# Designing a minibinder against a MarR family regulator

The target is a MarR family transcriptional regulator, one of a large family of bacterial DNA-binding proteins that control genes. The chain used here may be only one domain of it.

Target sequence: MAKLTTCIDLMDEGIDRVSQIIPTMPAAEARLCRLLLMVGEGIDQELAFKLKPHKLNHSEFLTLMILYSRPDGSSTPGELCEFATQGATNMTRIANALARRGLITRGASAADRRRVVIRITAAGRRFVKEMLPPMFPRIDTMFDNFSATDKRHLDRLLRKLAGNLDRLSEHSHP

The binder is a minibinder of 69 residues, built mainly from two helices.

Starting design: SEDEDRERLFFRQLRNFLQDVLALIASLRANPNSGVTEERIRELAEFAAEWAQLIRRLRREFRRAKEQQ

A model of the two together, with the target as the first chain:
């Protein structure tokens, strides 16, 4: 019985024990960080279950989604790395996997033949269109007992935390 | 299966917390000016051992539950 709520309860007990030993630990903040990480991984895994029968991981599907969203269905590896938060080596692996399945093509840019252009195919567009609807019910269920007010509060608080993370990033890399 | 994947995530989360505690211990030992006594560091080490035993106990319980359906 591997319930996420059971894991959270165990973590709460563990954090309480550590904070008793080290009273200066920011226990409330540590708890929130763990909650966000655990829930985030839980959400990612639940969505990945819909991709698994199609032998896609989340990064591969995200790459297709980025290409699908662009007006001409194309991008460069550099842009994809940036938007998908992937390193160049891993993006090459992703592009190879998608190309082998006919979901994208790679080619030289007309403007600069040394530049690689990645483009979603018609098969890739159809694949995305078929995969999105199965995900919607699972997303709806995650928020079944959330009111509209709950969702607005969560949105606001997450954006506030993101702003704090942006400030930390600025101090680390000028 | 999805249930097996959920079980793997469950134990990964518990192990990640153990790693955080071990990293805290290492950090405190590397900084003798932390203001944290060796007694408190020993208490953390004992807790880490308890947490590792908890993980092993839960693995056994999950295995037994699957055998009995």

Both helices lie against the target. They cover its N-terminal stretch, from Met1 to about Pro23, and a second region running from Arg34 to Phe49.

The binder's first helix carries much of the charge. Its Arg6, Arg12 and Asp20 form salt bridges with the target's Glu46, Glu41 and Arg34, while Phe10, Leu14 and Phe17 cover Cys7, Leu10, Met11 and their neighbors. From the second helix, Leu44, Phe47 and Trp51 sit on a greasy strip that includes Leu10, Val18 and Ile21, and Glu50 pairs with Arg17.

Nothing here has been measured: the structures are computed, and each gain or loss reflects how favorably a structure prediction model rates that variant's interface. Each design below is compared with the baseline, meaning the best design so far.

## 1. Q13H + S27T

Gln13 sits mid-way along the binder's first helix. It packs against the target's Cys7 and Met38 and hydrogen-bonds to Arg34 and Glu41. Ser27, near the end of that helix, has no steady contact with the target.

The model gives this pair a predicted gain, so both mutations carry forward into a new baseline. His13 keeps Cys7 and Met38 and now packs on Glu41 too, but the hydrogen bonds are gone. Thr27 still touches nothing steadily, while the binder's Phe17 picks up Arg34. A likely reason is that histidine's aromatic ring suits the mixed surface of Cys7, Met38 and Glu41, though S27T was not tested apart from it.

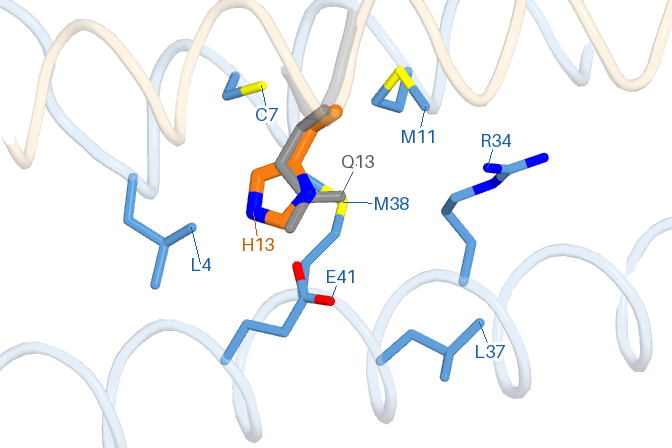
Close-up of Q13H near the target's Cys7, Met38 and Glu41, with the old side chain in gray, the new one in orange and the target's residues in blue. Throughout, dashed lines are the polar contacts of just the one model drawn; the description keeps to bonds found in a majority of the models.

## 2. D5A + N16R

Asp5 lies near the start of the first helix. Its backbone hydrogen-bonds to the target's Gln45, and its side chain packs on Phe49 and forms a salt bridge with Lys52. Asn16, further along, only grazes Arg34.

This design takes a predicted loss, and the baseline stands. Ala5 keeps Phe49 but gives up the links to Gln45 and Lys52, while Arg16 gains a salt bridge with Glu41. The binder's Arg12 already pairs with Glu41, so the second arginine may add little. Which mutation costs more is unclear.

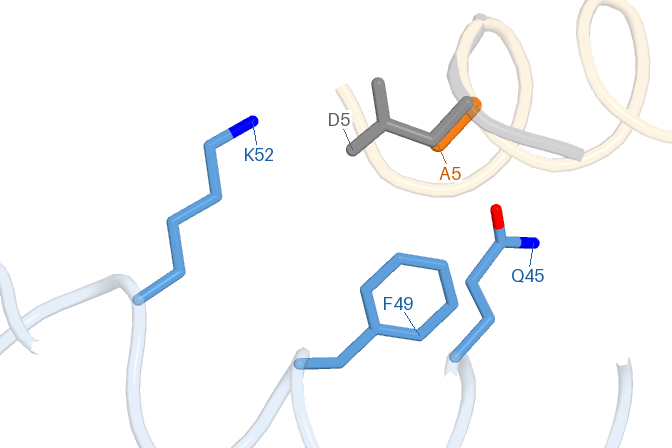
Close-up of D5A beside the target's Gln45, Phe49 and Lys52.

## 3. D5A + I25V + E38P

Here D5A returns with different partners. In the baseline, Asp5 still has its contacts with Gln45, Phe49 and Lys52. Ile25, late in the first helix, and Glu38, near the start of the second, make no steady contact with the target.

This time there is a predicted gain, and all three mutations join the baseline. Ala5 again holds only Phe49, and neither Val25 nor Pro38 reaches the target. The contacts therefore don't explain the improvement. Proline is often well tolerated in the first turn of a helix, so E38P may help the binder hold its own shape, but the trio can't be separated.

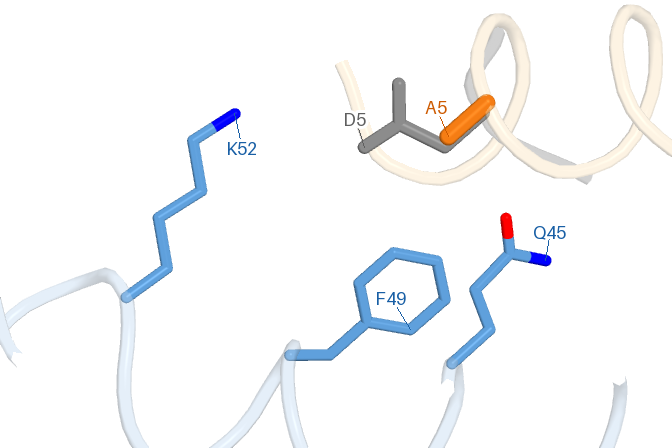
Close-up of D5A, with the target's Gln45, Phe49 and Lys52 drawn.

## 4. R40Q + L58Y

Both positions are on the second helix. Arg40 packs on the target's Ile21, and Leu58 makes only slight contact with Leu10.

The result is a predicted loss, and neither mutation is kept. On paper the contacts look healthy: the side chain of Gln40 hydrogen-bonds to the backbone of Ile21, Tyr58 packs on Leu10, and the binder's Leu54 joins it there. Nothing in that list accounts for the drop.

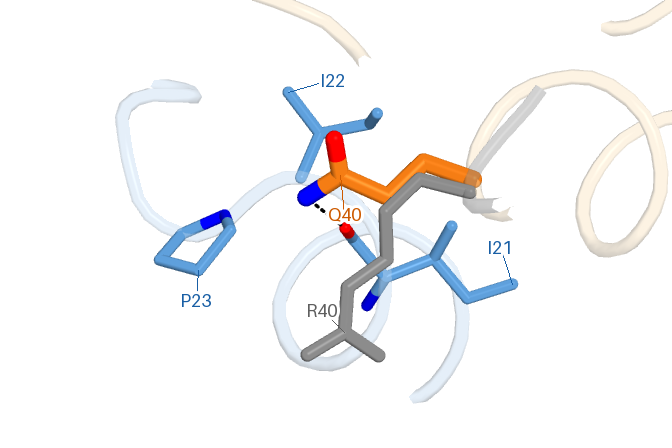
Close-up of R40Q near the target's Ile21, Ile22 and Pro23.

## 5. L9F + R12F

Leu9 packs on the target's Glu41 and Gln45. Arg12, one turn further along the first helix, forms a salt bridge with the same Glu41.

Swapping both for phenylalanine brings a large predicted loss, so the baseline is unchanged. Phe9 keeps both of its predecessor's contacts, but Phe12 only brushes Glu41, and His13 lets go of Cys7. The likeliest cost is the missing salt bridge, since phenylalanine has no charge to offer Glu41.

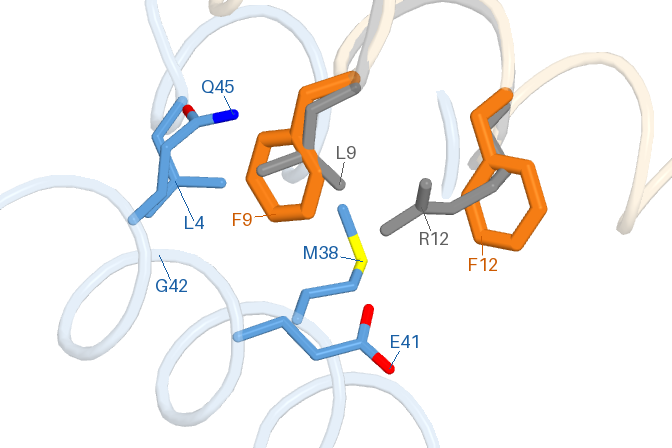
Close-up of L9F and R12F around the target's Glu41 and Gln45.

## 6. R6K + N16Y

Arg6 forms a salt bridge with the target's Glu46 and packs on Phe49. Asn16 still has only a light touch on Arg34.

A large predicted loss follows, and the design is set aside. Lys6 reproduces both of the arginine's contacts, and Tyr16 touches Arg34 no more firmly than asparagine did. The changes show up nearby: His13 trades Cys7 for Leu37 and a hydrogen bond to Glu41, Phe17 loses Arg34, and Leu44 loses Ile22. Tyrosine is much larger than asparagine, so it may be crowding its surroundings, though R6K could also contribute.

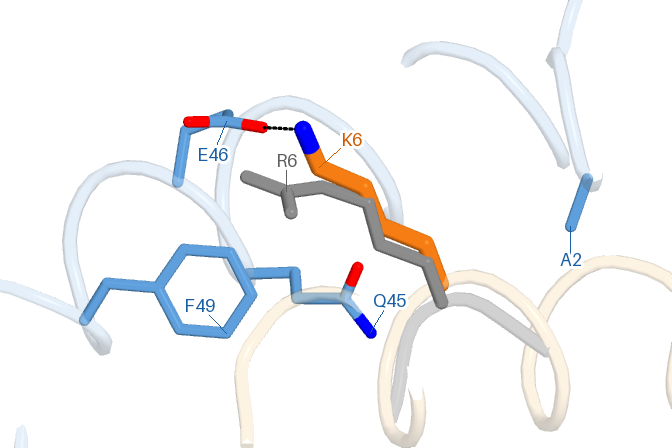
Close-up of R6K near the target's Glu46 and Phe49.

## 7. R6E + R12K + L14A

All three residues are on the first helix. Arg6 bridges to Glu46 and packs on Phe49, Arg12 bridges to Glu41, and Leu14 packs on Cys7 and Leu10.

The model returns a large predicted loss, and nothing carries over. It also can't place this binder reliably, so there are no new contacts worth reading. A plausible factor is charge, because R6E sets a negative side chain where Arg6 had paired with the negative Glu46. The three effects remain tangled together.

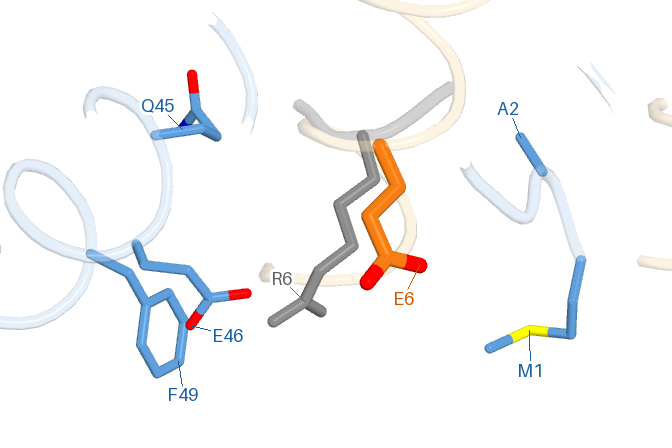
Close-up of R6E, with the target's Glu46 and Phe49 among the residues drawn.

## 8. A5E + P38E

This design puts acidic residues at two positions changed earlier. Ala5 packs on Phe49, and Pro38 has no steady contact with the target.

The outcome is a predicted loss, leaving Ala5 and Pro38 in the baseline. Yet Glu5 regains everything Asp5 once had: a backbone hydrogen bond to Gln45, packing on Phe49 and a salt bridge with Lys52. Glu38 touches nothing steadily, and the binder's Val36 loses Ile22. The recovered contacts evidently don't decide the matter, and losing the proline near the helix start may be part of the cost.

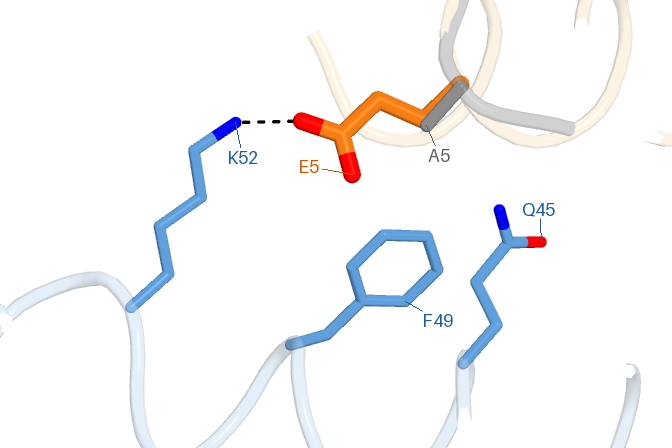
Close-up of A5E beside the target's Gln45, Phe49 and Lys52.

## 9. L28P + W51Y

Leu28, near the end of the first helix, just reaches Ile22. Trp51, on the second, packs broadly over Leu10, Met11 and Gly14.

Together these mutations give a predicted loss, and the baseline holds. Pro28 has no steady contact. Tyr51 only skims Leu10 and Met11 and no longer reaches Gly14, although Arg40 gains a side-chain hydrogen bond to the backbone of Ile21. The smaller ring of tyrosine probably covers this greasy patch less well, but L28P may share the blame.

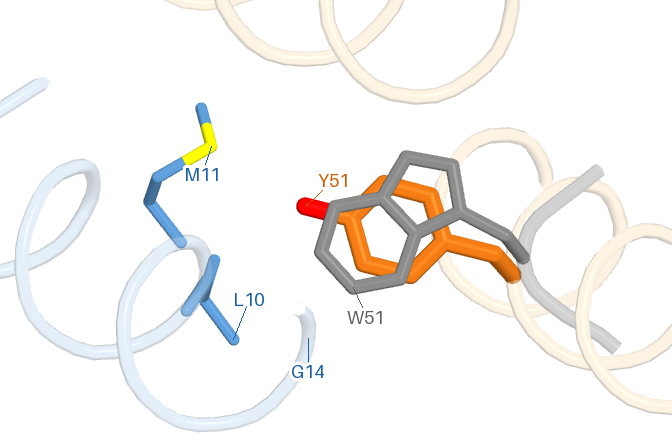
Close-up of W51Y over the target's Leu10, Met11 and Gly14.

## 10. H13F + L44Y

His13 packs on Cys7 and Met38. Leu44, on the second helix, packs on Val18, Ile21 and Ile22.

The prediction is a large loss, so His13 and Leu44 stay. Phe13 actually touches more than histidine did, adding Leu4 and Glu41, and Tyr44 keeps all three of leucine's contacts. The contact list doesn't explain the result. One possibility is that tyrosine's size and polar hydroxyl fit poorly among Val18, Ile21 and Ile22.

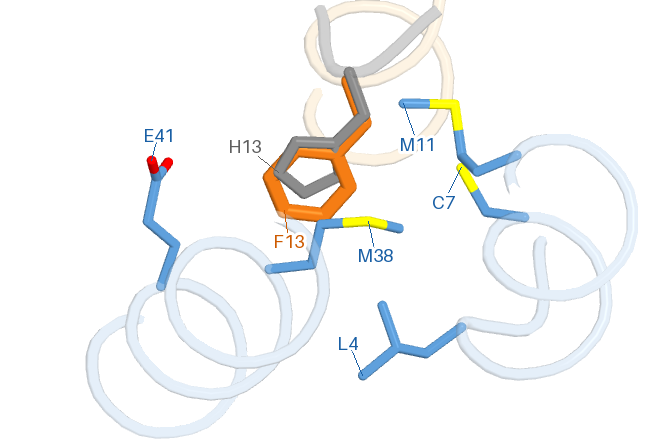
Close-up of H13F near the target's Leu4, Cys7, Met38 and Glu41.

## 11. E7F + L14M

Glu7 lies close to the target's N-terminus and makes faint contact with Ala2. Leu14 packs on Cys7 and Leu10.

The pair suffers a large predicted loss, and neither mutation is adopted. Both new side chains gain contacts all the same: Phe7 packs on Met1 and Ala2, and Met14 adds Met11 to leucine's two partners. The extra contacts offer no explanation, and the two mutations can't be told apart.

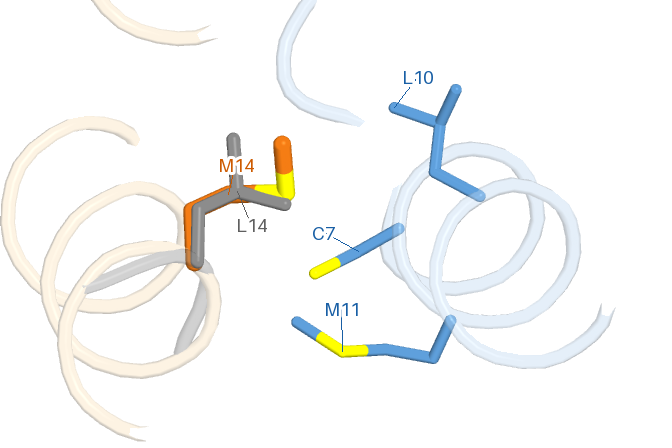
Close-up of L14M against the target's Cys7, Leu10 and Met11.

## 12. E7D + E43Q

Glu7 is again the faint neighbor of Ala2. Glu43, on the second helix, packs on Ile21.

The model reports a predicted gain, and both mutations enter the baseline. The side chain of Asp7 hydrogen-bonds to the backbone of Ala2, Gln43 stays on Ile21, and Arg40 now packs on Pro23. The new hydrogen bond is a reasonable explanation, although E43Q, which removes a charge beside a greasy residue, was not tested alone.

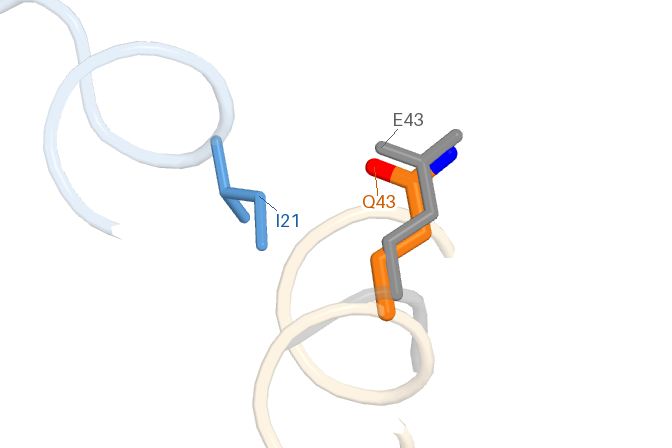
Close-up of E43Q beside the target's Ile21.

## 13. Q19A + L58Y

Gln19, on the first helix, has no steady contact with the target. Leu58 still touches Leu10 only lightly.

Another predicted loss results, and the baseline remains. Ala19 makes no contact either, while Tyr58 packs on Leu10 as it did beside R40Q. The better contact at Leu10 again fails to bring a better prediction, and the interface doesn't show why.

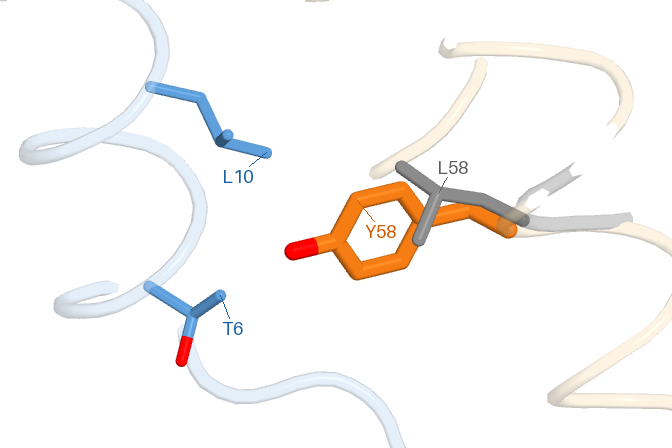
Close-up of L58Y near the target's Thr6 and Leu10.

## 14. R6H + L9M + F17M

Arg6 bridges to Glu46 and packs on Phe49, though it also sits near the like-charged Arg138. Leu9 packs on Glu41 and Gln45, and Phe17 covers Met11, Gly14, Ile15 and Arg34.

This trio shows a predicted loss and goes no further. His6 packs on Met1 and Phe49 and hydrogen-bonds to Glu46, Met9 swaps Gln45 for Gly42, and Met17 keeps all four of phenylalanine's contacts. His13 loses Glu41. Replacing the full salt bridge to Glu46 is one plausible cost, but three mutations at once leave that uncertain.

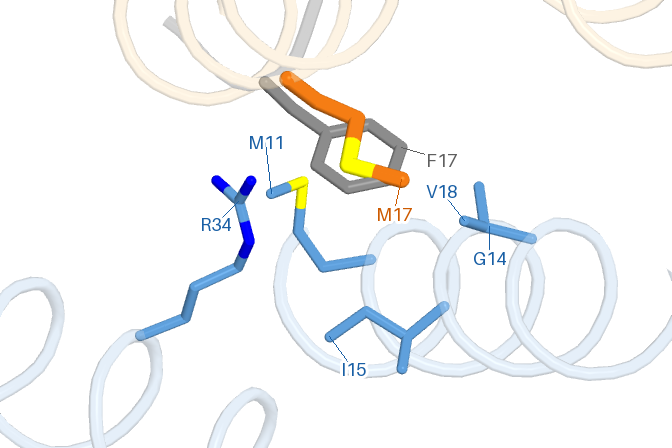
Close-up of F17M among the target's Met11, Gly14, Ile15 and Arg34.

## 15. L28A + L58Y

Leu28 makes slight contact with Ile22, and Leu58 does the same with Leu10.

Here the predicted loss is large, and the baseline keeps both leucines. Ala28 has no steady contact. Tyr58 packs on Leu10, joined by Leu54, but Arg40 loses Pro23 and Leu44 loses Val18. The smaller alanine may leave the helix ends less well supported, which would fit those losses, though L58Y is present too.

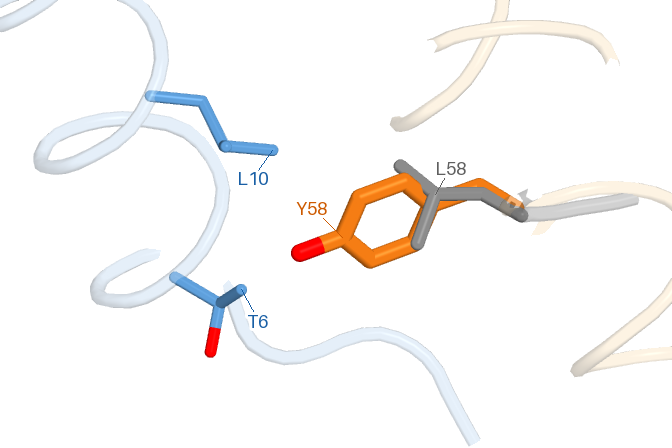
Close-up of L58Y, with the target's Thr6 and Leu10 drawn.

## The final design

The best design is the one from the twelfth round. It carries D5A, E7D, Q13H, I25V, S27T, E38P and E43Q, and it shows a large predicted gain over the starting design.

Final design: SEDEARDRLFFRHLRNFLQDVLALVATLRANPNSGVTPERIRQLAEFAAEWAQLIRRLRREFRRAKEQQ

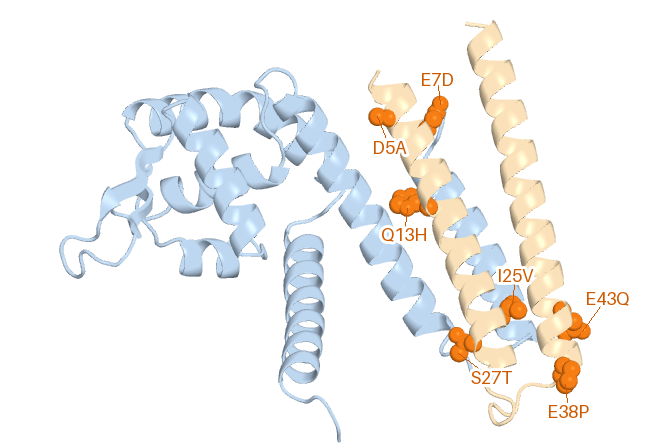
The whole final complex, with the target in pale blue, the binder in pale orange and the side chains that differ from the start as orange spheres.

## What this target wants from a binder

The predictions favor a first helix that answers the target's charges. Arginine at positions 6 and 12 faces Glu46 and Glu41, and every design that replaces either one loses ground, always with other mutations present. Asp20, never varied, pairs with Arg34. Position 7 appears to favor a short acid that can reach the backbone of Ala2, and position 13 a histidine over glutamine or phenylalanine.

The greasy contacts call for well-fitted side chains. Leu14, Phe17, Leu44 and Trp51 cover the strip from Cys7 to Ile22, and each substitution tried there comes with a predicted loss, though never on its own. Phe10 and Phe47 contribute to the same surface but were not tested.

Added contacts are a poor guide by themselves. L58Y packs on Leu10 in all three of its designs, and all three lose. Restoring the acid at position 5 brings back its salt bridge without a gain. Positions with little or no target contact, such as 28 and 38, still seem to matter, perhaps through the binder's own fold. The predictions therefore favor keeping the charge pairs and the greasy core, avoiding bulky swaps at the edges, and testing mutations singly where credit is still shared.